# Designing a minibinder for a cyanobacterial PAS domain

A tryptophan offers its broad ring from a strand of our target, a PAS domain S-box protein from Cyanophyceae. A lysine sits beside it, and the site continues across a helical stretch and a largely polar loop.

The target sequence: MKTIEQLKQETQVPVIVVDEQGFITYINQCFQETYLWDTELIGKTLLDVIPTSFHDAHNLGFSRFSMTEKSNILDHPINAKVITKDGRAVWSEHWLIAEQLEGTWWFGATLRPLDL

The starting minibinder, 93 residues long: SLREKKIKVYKELYKVMEEAVEEAKKNGETKEAIKEKLEEMKEKLSKILNESGVFKDKDTRREIISLFSFNYQLALEGPVDEEDLIEFLVKEF

Structure prediction before any mutation:
Amino acid sequence: MKTIEQLKQETQVPVIVVDEQGFITYINQCFQETYLWDTELIGKTLLDVIPTSFHDAHNLGFSRFSMTEKSNILDHPINAKVITKDGRAVWSEHWLIAEQLEGTWWFGATLRPLDL
Amino acid sequence: SLREKKIKVYKELYKVMEEAVEEAKKNGETKEAIKEKLEEMKEKLSKILNESGVFKDKDTRREIISLFSFNYQLALEGPVDEEDLIEFLVKEF
Repeated sequence: MKTIEQLKQETQVPVIVVDEQGFITYINQCFQETYLWDTELIGKTLLDVIPTSFHDAHNLGFSRFSMTEKSNILDHPINAKVITKDGRAVWSEHWLIAEQLEGTWWFGATLRPLDL
Repeated sequence: SLREKKIKVYKELYKVMEEAVEEAKKNGETKEAIKEKLEEMKEKLSKILNESGVFKDKDTRREIISLFSFNYQLALEGPVDEEDLIEFLVKEF
């Protein structure tokens, strides 16, 4: 998947999309079921689903992308925890993409729980 | 102290990360070189964490490795300050 539109058509794996400021704009049904969130997550910061141990690194990555429009974390798998609505931390494989639409950046990911 | 032991480990991990970044750049900073040096780095970090005896929880060691894997990729694009990262690690782990 290379575009946000294609990502939003995915139904078999969790999907999340955020704007360039890190606010959540979309989650699919699979994300909601897997991580126990509902649509109230829309409009909240992505940091609500990221462990505190990752907040500084995540924010640095966002800041650097906005300056350089390049990132080595895109288009390959990254294993990190996702925080569920009930407070669990679930190891998940992230596949991150970025797309620029009308001068504005959008970031999306598929997520795959890794627990056996 | 335990805190001092953790800091020593974090400094060793940081050095391994910096070496991996340097090696990836020496090999042309291609996607293949970045991936190869990342996987080599992860093995070295795992060994250091296991052998140190300071982080007995396996999930904690995995989380530290994940954080360094992310910072490795950031460090290819610009500096990752050692003291800032270590302060953060002390706070979180």

Every structure and outcome here is a model's prediction, and none comes from a lab measurement. Each variant makes one or two substitutions in the baseline, the best binder so far, and is ranked against it.

## Glycine in place of Pro79

Pro79, in the loop after the binder's third helix, makes a backbone hydrogen bond to the target's Arg64. In predicted binding, the advantage goes to the baseline by a wide margin.

The model cannot place this variant with confidence. Glycine is far more flexible than proline, so it may loosen the loop that presents that backbone.

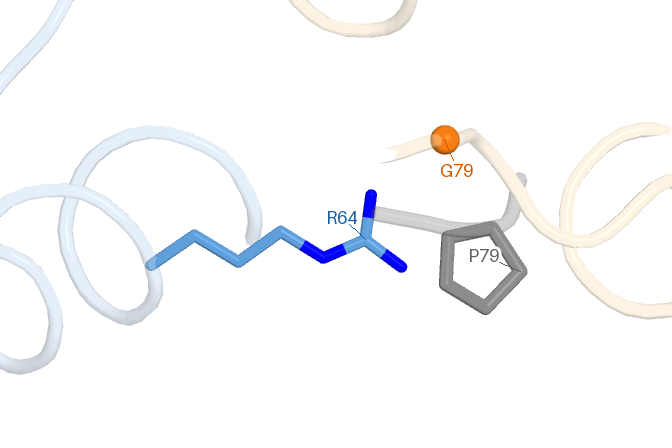
Glycine in place of Pro79 near the target's Arg64, with the old side chain gray, the new residue orange and target residues blue. Only one of the repeated predictions is pictured each time, with dashes for its possible hydrogen bonds; the text goes by what most predictions agree on, which may be fewer bonds.

## Phenylalanine in place of Glu92

Glu92, on the fourth helix, hydrogen-bonds to the target's Thr52 and the backbone of its Ser53. The predicted call: phenylalanine sharply reduces binding.

No reliable pose emerges. A bulky ring that cannot make those hydrogen bonds probably suits this polar spot poorly.

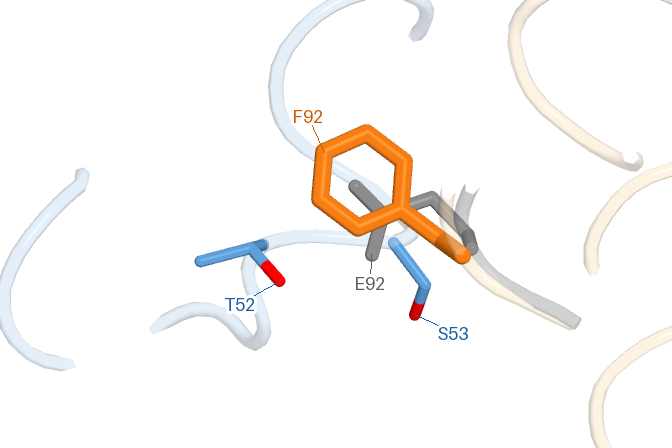
Phenylalanine in place of Glu92, laid onto the earlier design's pose beside the target's Thr52 and Ser53.

## Methionine in place of Arg62

Arg62, on the third helix, rests against the target's Trp91. Carrying methionine, the binder is expected to attach more firmly, and this becomes the baseline.

Met62 still touches the tryptophan and also reaches the target's Leu116. A flexible, uncharged chain likely fits these hydrophobic neighbors better.

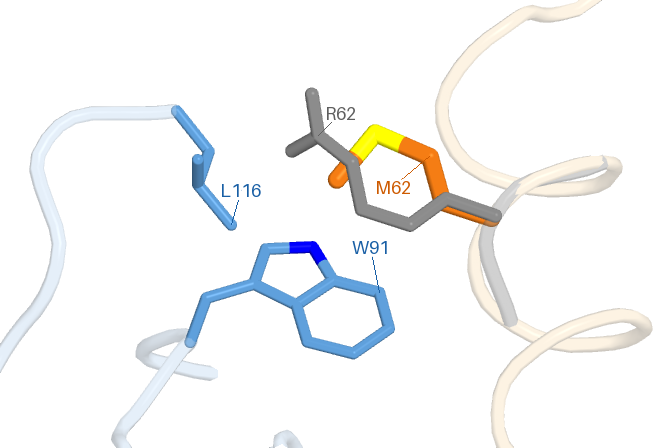
Methionine in place of Arg62, with the target's Trp91 and Leu116.

## Asparagine in place of Glu63

Next along the helix, Glu63 forms a salt bridge with the target's Lys81 and leans on its Trp91. With asparagine, binding drops steeply, per the model.

The pose becomes uncertain. Asparagine is shorter and neutral, so losing the salt bridge is a plausible cause.

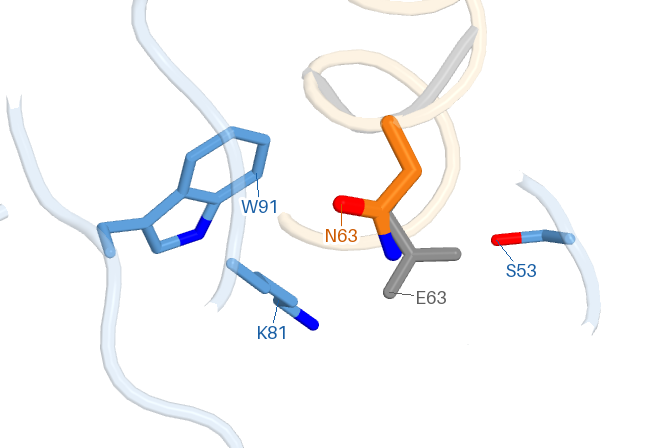
Asparagine in place of Glu63, laid onto the earlier design's pose with the target's Ser53, Lys81 and Trp91.

## Valine in place of Leu38, leucine in place of Ala75

Leu38, on the second helix, grazes the target's His76, and Ala75, on the third, grazes its Arg64. Predicted binding deteriorates after these substitutions.

Val38 has no consistent target contact, and Leu75 stays marginal. The contacts do not explain the loss.

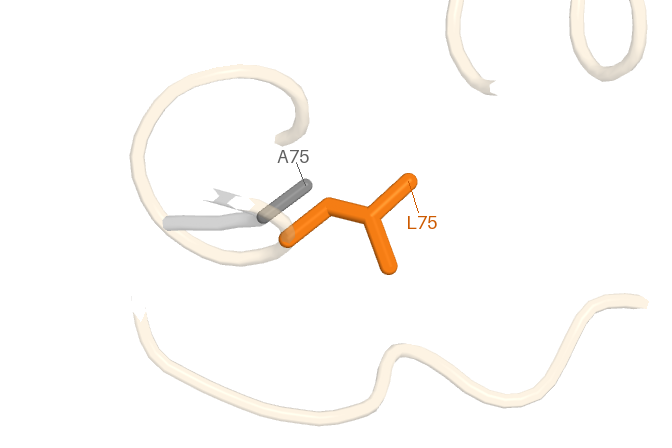
Leucine in place of Ala75, with no target residue close enough to draw.

## Tyrosine in place of Gln73, asparagine in place of Phe88

Gln73, on the third helix, touches the target's Asn72 and Ile73 and hydrogen-bonds to its His76. Phe88, on the fourth, lies against the target's Ser53 and Asp56. The pair gives a much better predicted binder, and both substitutions join the baseline.

Tyr73 sits against the target's Asn72 and His76, while Asn88 hydrogen-bonds to the target's Ser53 backbone. A polar residue may suit that patch better than phenylalanine, but neither substitution can claim the gain alone.

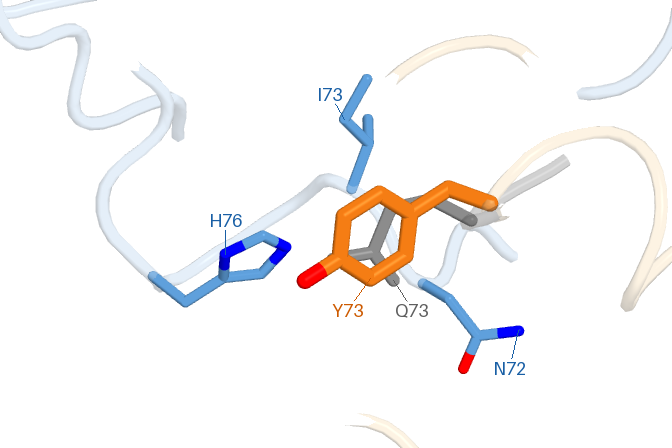
Tyrosine in place of Gln73, with the target's Asn72, Ile73 and His76.

## Phenylalanine in place of Leu76

Leu76, late in the third helix, only brushes the target's Asn72. Phenylalanine versus the baseline is a computed tie, so leucine stays.

The ring makes the same glancing contact, which suggests that extra bulk has little to grip here.

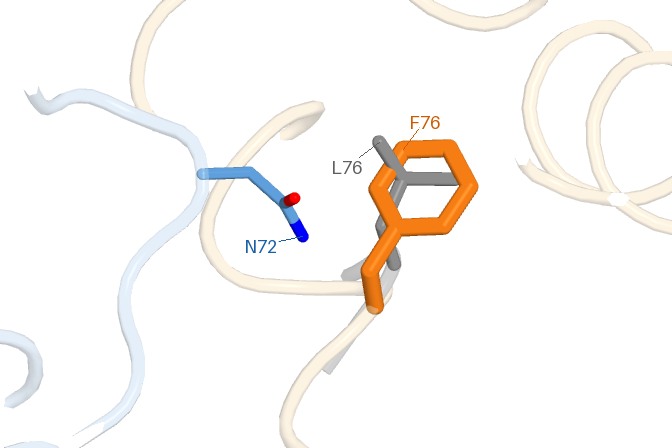
Phenylalanine in place of Leu76, near the target's Asn72.

## Alanine in place of Pro79, aspartate in place of Glu92

Pro79 bonds through its backbone to the target's Arg64, and Glu92 engages the target's Thr52 and Ser53. The model's call is that this pair greatly reduces binding.

Both new residues keep those hydrogen bonds, so the contacts explain little. A looser loop or the acid's shorter reach could be responsible.

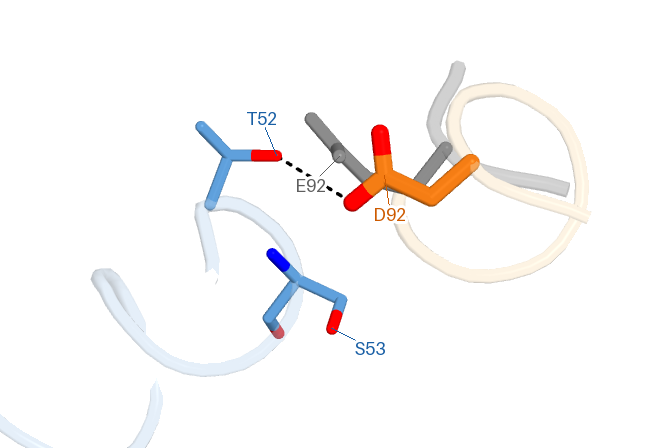
Aspartate in place of Glu92, with the target's Thr52 and Ser53.

## Methionine in place of Asn71, tryptophan in place of Pro79

Asn71, on the third helix, skims the target's Ala57, while Pro79 meets the target's Arg64. With both replaced, the binder is predicted to hold less firmly.

Met71 now presses on the target's Ala57, and Trp79 keeps the backbone bond while covering the target's Gly61, Arg64 and Phe65. The added contact may fail to make up for proline's rigidity, though methionine could also be at fault.

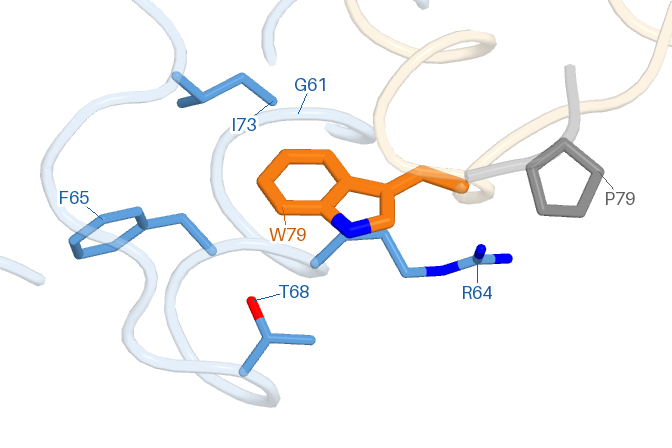
Tryptophan in place of Pro79, with the old binder laid onto the new pose by the target's Gly61, Arg64 and Phe65.

## Valine in place of Leu67, asparagine in place of Phe70

Both third-helix residues lie against the target's Phe54, and Phe70 also reaches the target's Ala57, His58 and Ile73. Modelled binding falls a long way with this pair.

Val67 and Asn70 touch only the target's Phe54. Shrinking both side chains while putting an amide in a hydrophobic patch likely weakens the middle of the interface.

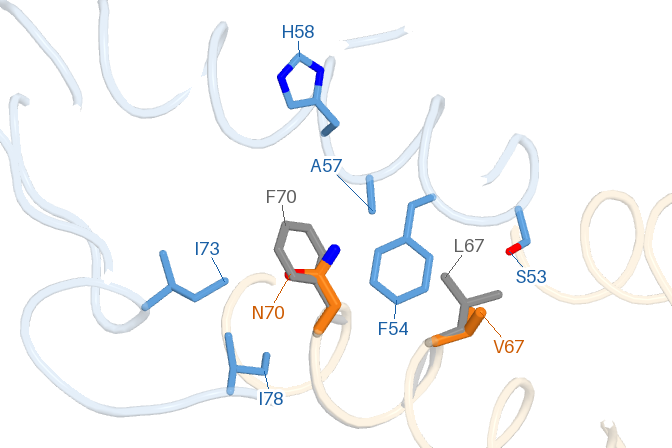
Valine in place of Leu67 and asparagine in place of Phe70, near the target's Phe54, Ala57, His58 and Ile73.

## Histidine in place of Leu67, asparagine in place of Glu77

Leu67 touches the target's Phe54. Glu77, ending the third helix, contacts the target's Ser71 and hydrogen-bonds to both backbone and side chain of its Asn72. After these substitutions, computed binding worsens.

Asn77 keeps those bonds and His67 adds one to the target's Ser53, but the binder's Glu92 loses hold of the target's Thr52. A polar ring at position 67 may disturb the neighboring fourth helix.

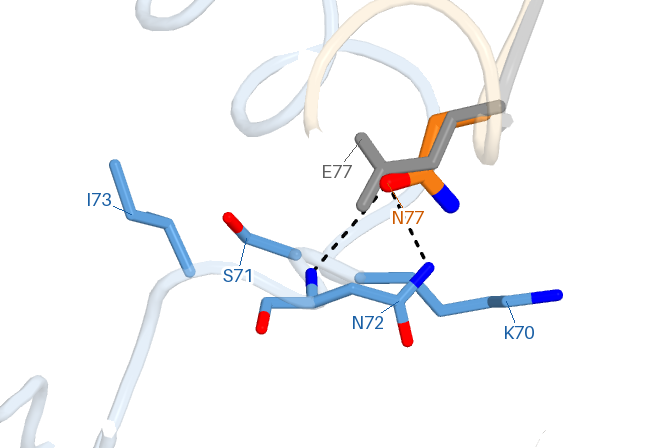
Asparagine in place of Glu77, with the target's Lys70, Ser71, Asn72 and Ile73.

## Asparagine in place of both Glu77 and Glu92

Glu77 hydrogen-bonds to the target's Asn72, and Glu92 to its Thr52 and Ser53. The result is no real change in predicted binding, and the baseline stands.

Asn77 still bonds to the target's Asn72 and touches its Arg64, while Asn92 merely rests on the target's Ser53. Neither charge appears essential, which points toward histidine as the previous variant's problem.

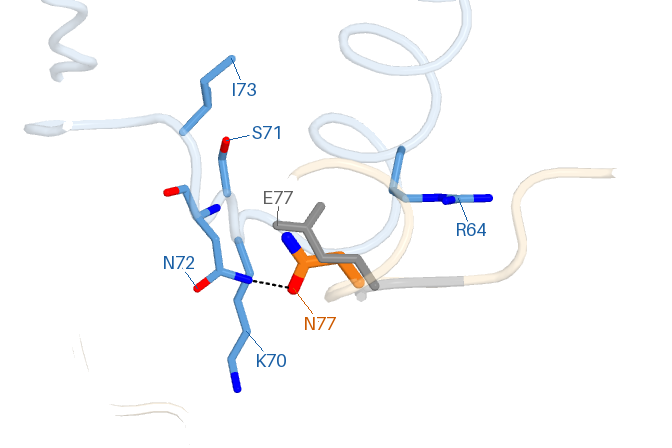
Asparagine in place of Glu77, near the target's Arg64, Ser71 and Asn72.

## Leucine in place of Glu77, tyrosine in place of Val80

Glu77 engages the target's Ser71 and Asn72, and Val80, in the following loop, hardly reaches the target's Arg64. Here the predicted advantage lies with the baseline.

Leu77 contacts the target's Arg64, Lys70 and Ile73 but makes no hydrogen bond, and Tyr80 stays peripheral. Losing the polar link to the target's Asn72 is the likeliest cost.

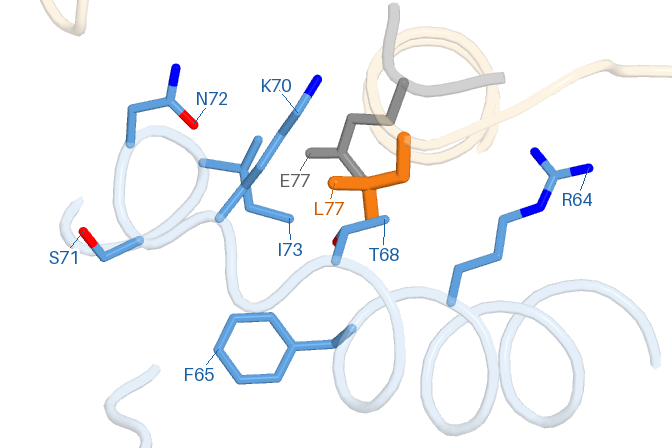
Leucine in place of Glu77, near the target's Arg64, Lys70, Asn72 and Ile73.

## Serine in place of Tyr73

Tyr73 lies against the target's Asn72 and His76. The predicted call: serine does essentially nothing to binding, so tyrosine is kept.

Ser73 touches the target's Asn72 and Ile73. The ring seems dispensable, hinting that the earlier paired gain owes more to Asn88 or to removing glutamine.

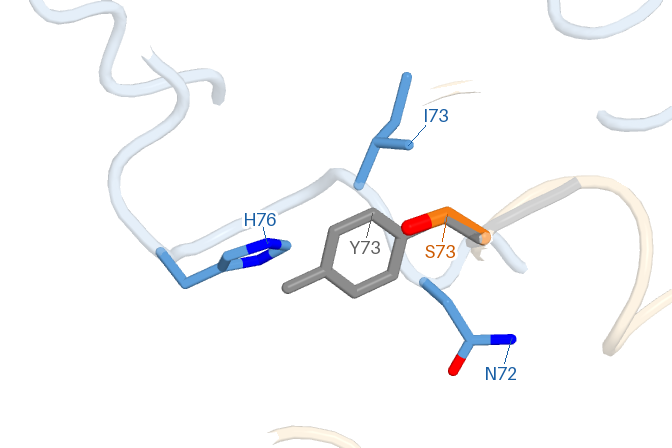
Serine in place of Tyr73, with the target's Asn72, Ile73 and His76.

## Phenylalanine in place of Leu67, leucine in place of Asn88

Leu67 meets the target's Phe54, and Asn88 bonds to the target's Ser53 backbone. Carrying both substitutions, the binder is expected to attach less firmly.

Both new side chains only graze the target, and the hydrogen bond is gone. That loss, a poorly fitting ring, or both could explain the result.

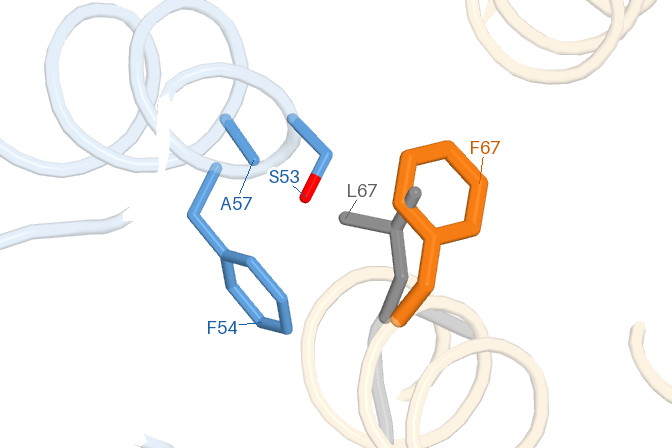
Phenylalanine in place of Leu67, with the target's Ser53, Phe54 and Ala57.

## Leucine in place of Ile34

Ile34, on the second helix, just reaches the target's Asn72. With leucine, binding holds steady, per the model, and the baseline is unchanged.

Leu34 makes fuller contact, but exchanging similar hydrophobic chains beside a polar residue apparently matters little.

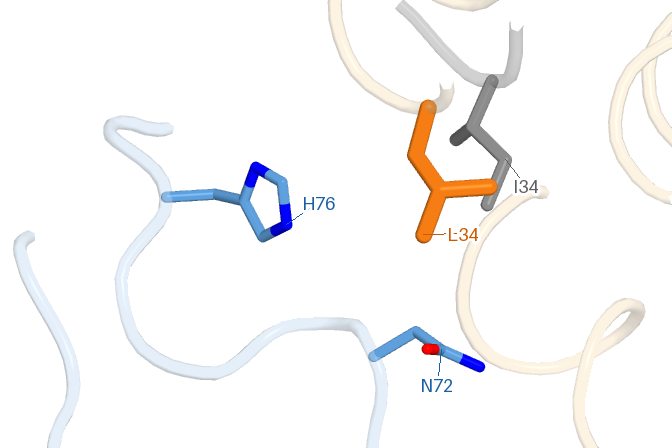
Leucine in place of Ile34, with the target's Asn72 and His76.

## Tyrosine in place of Glu63

Glu63 pairs its charge with the target's Lys81 and touches its Trp91. Predicted binding declines after this substitution.

Tyr63 keeps both neighbors, adds the target's Pro51 and Phe54, and hydrogen-bonds to its Ser53. Like asparagine, though, it cannot form the salt bridge, which seems worth more than the added surface. The binder's Asp84 also comes close to the target's Asp56, a possible repulsion.

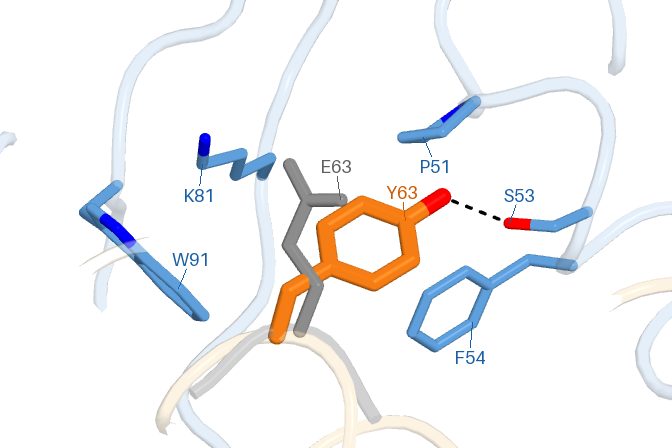
Tyrosine in place of Glu63, with the target's Pro51, Ser53, Phe54, Lys81 and Trp91.

## Valine in place of Phe70, aspartate in place of Glu77

Phe70 spans the target's Phe54, Ala57, His58 and Ile73, while Glu77 holds the target's Ser71 and Asn72. Together the substitutions give a better predicted binder, which becomes the baseline.

Val70 touches only the target's Phe54, which the binder's Ser66 now meets too. Asp77 keeps the hydrogen bonds and adds contact with the target's Arg64. The shorter acid may fit better, and a small hydrophobe may suffice at position 70, but their effects cannot be separated.

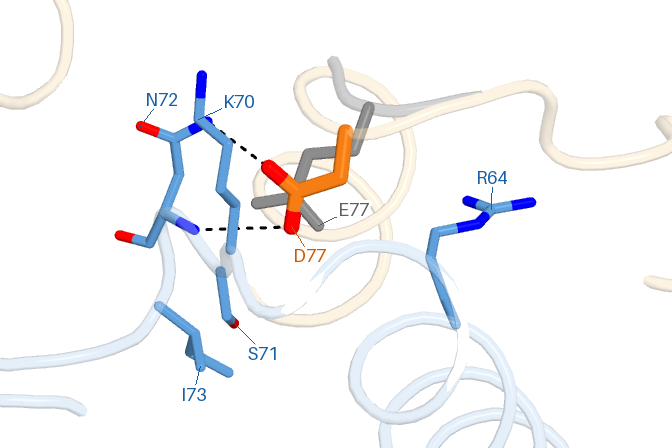
Aspartate in place of Glu77, near the target's Arg64, Ser71 and Asn72.

## Alanine in place of Asp59, aspartate in place of Glu92

Asp59, early in the third helix, forms a salt bridge with the target's Lys81 and a hydrogen bond with its Trp91. Glu92 bonds to the target's Thr52 and Ser53. In computed binding, the baseline has the advantage.

Ala59 makes no lasting contact, and Asp92 only rests on the target's Ser53. Polar bonds disappear at both positions, and either loss could matter.

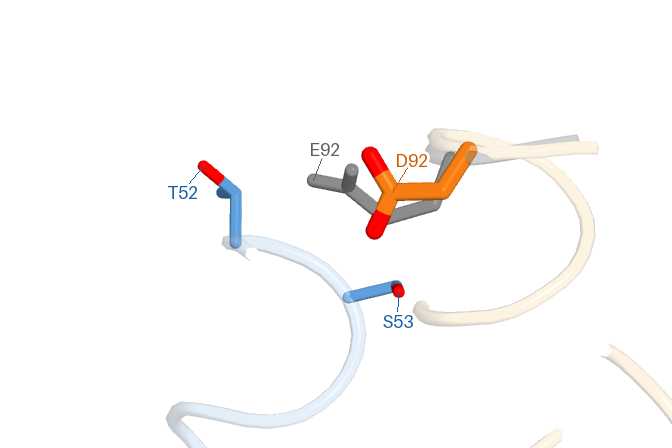
Aspartate in place of Glu92, beside the target's Thr52 and Ser53.

## The final design

The best design overall carries Met62, Val70, Tyr73, Asp77 and Asn88. Its predicted binding ranks far above the start's, and its interface is modelled with confidence.

Its sequence: SLREKKIKVYKELYKVMEEAVEEAKKNGETKEAIKEKLEEMKEKLSKILNESGVFKDKDTRMEIISLFSVNYYLALDGPVDEEDLIENLVKEF

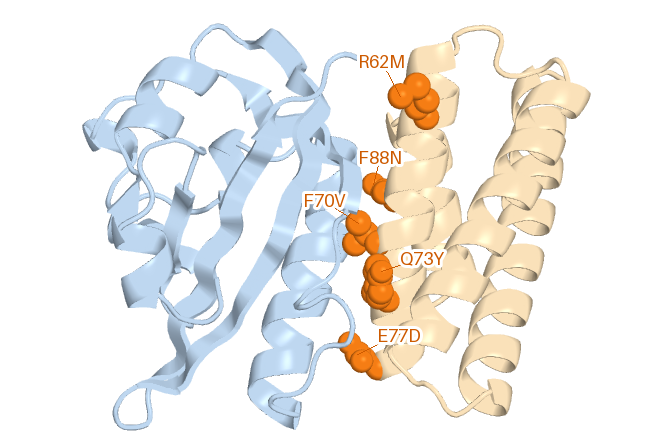
The final complex, with the target pale blue, the binder pale orange and side chains that differ from the start as orange spheres.

## What this target wants

Around the target's Lys81 and Trp91, the predictions favor acids beside a flexible hydrophobe: the binder's Glu63, probably Asp59, and Met62. Against the target's Phe54 they favor nonpolar side chains, with leucine at binder position 67 and as little as valine at 70, though that evidence comes from paired substitutions.

Elsewhere they lean toward polar groups: the binder's Asp77 for the target's Asn72, and its Asn88 and Glu92 for the target's Thr52 and Ser53 patch. Binder position 79, facing the target's Arg64, does best as proline, while positions 34, 73 and 76 tolerate the changes tried.

The predictions argue against neutralizing the binder's Glu63, replacing its Pro79 or Leu67, or putting large hydrophobes at its positions 77, 88 and 92. Touching more of this target does not by itself improve predicted binding.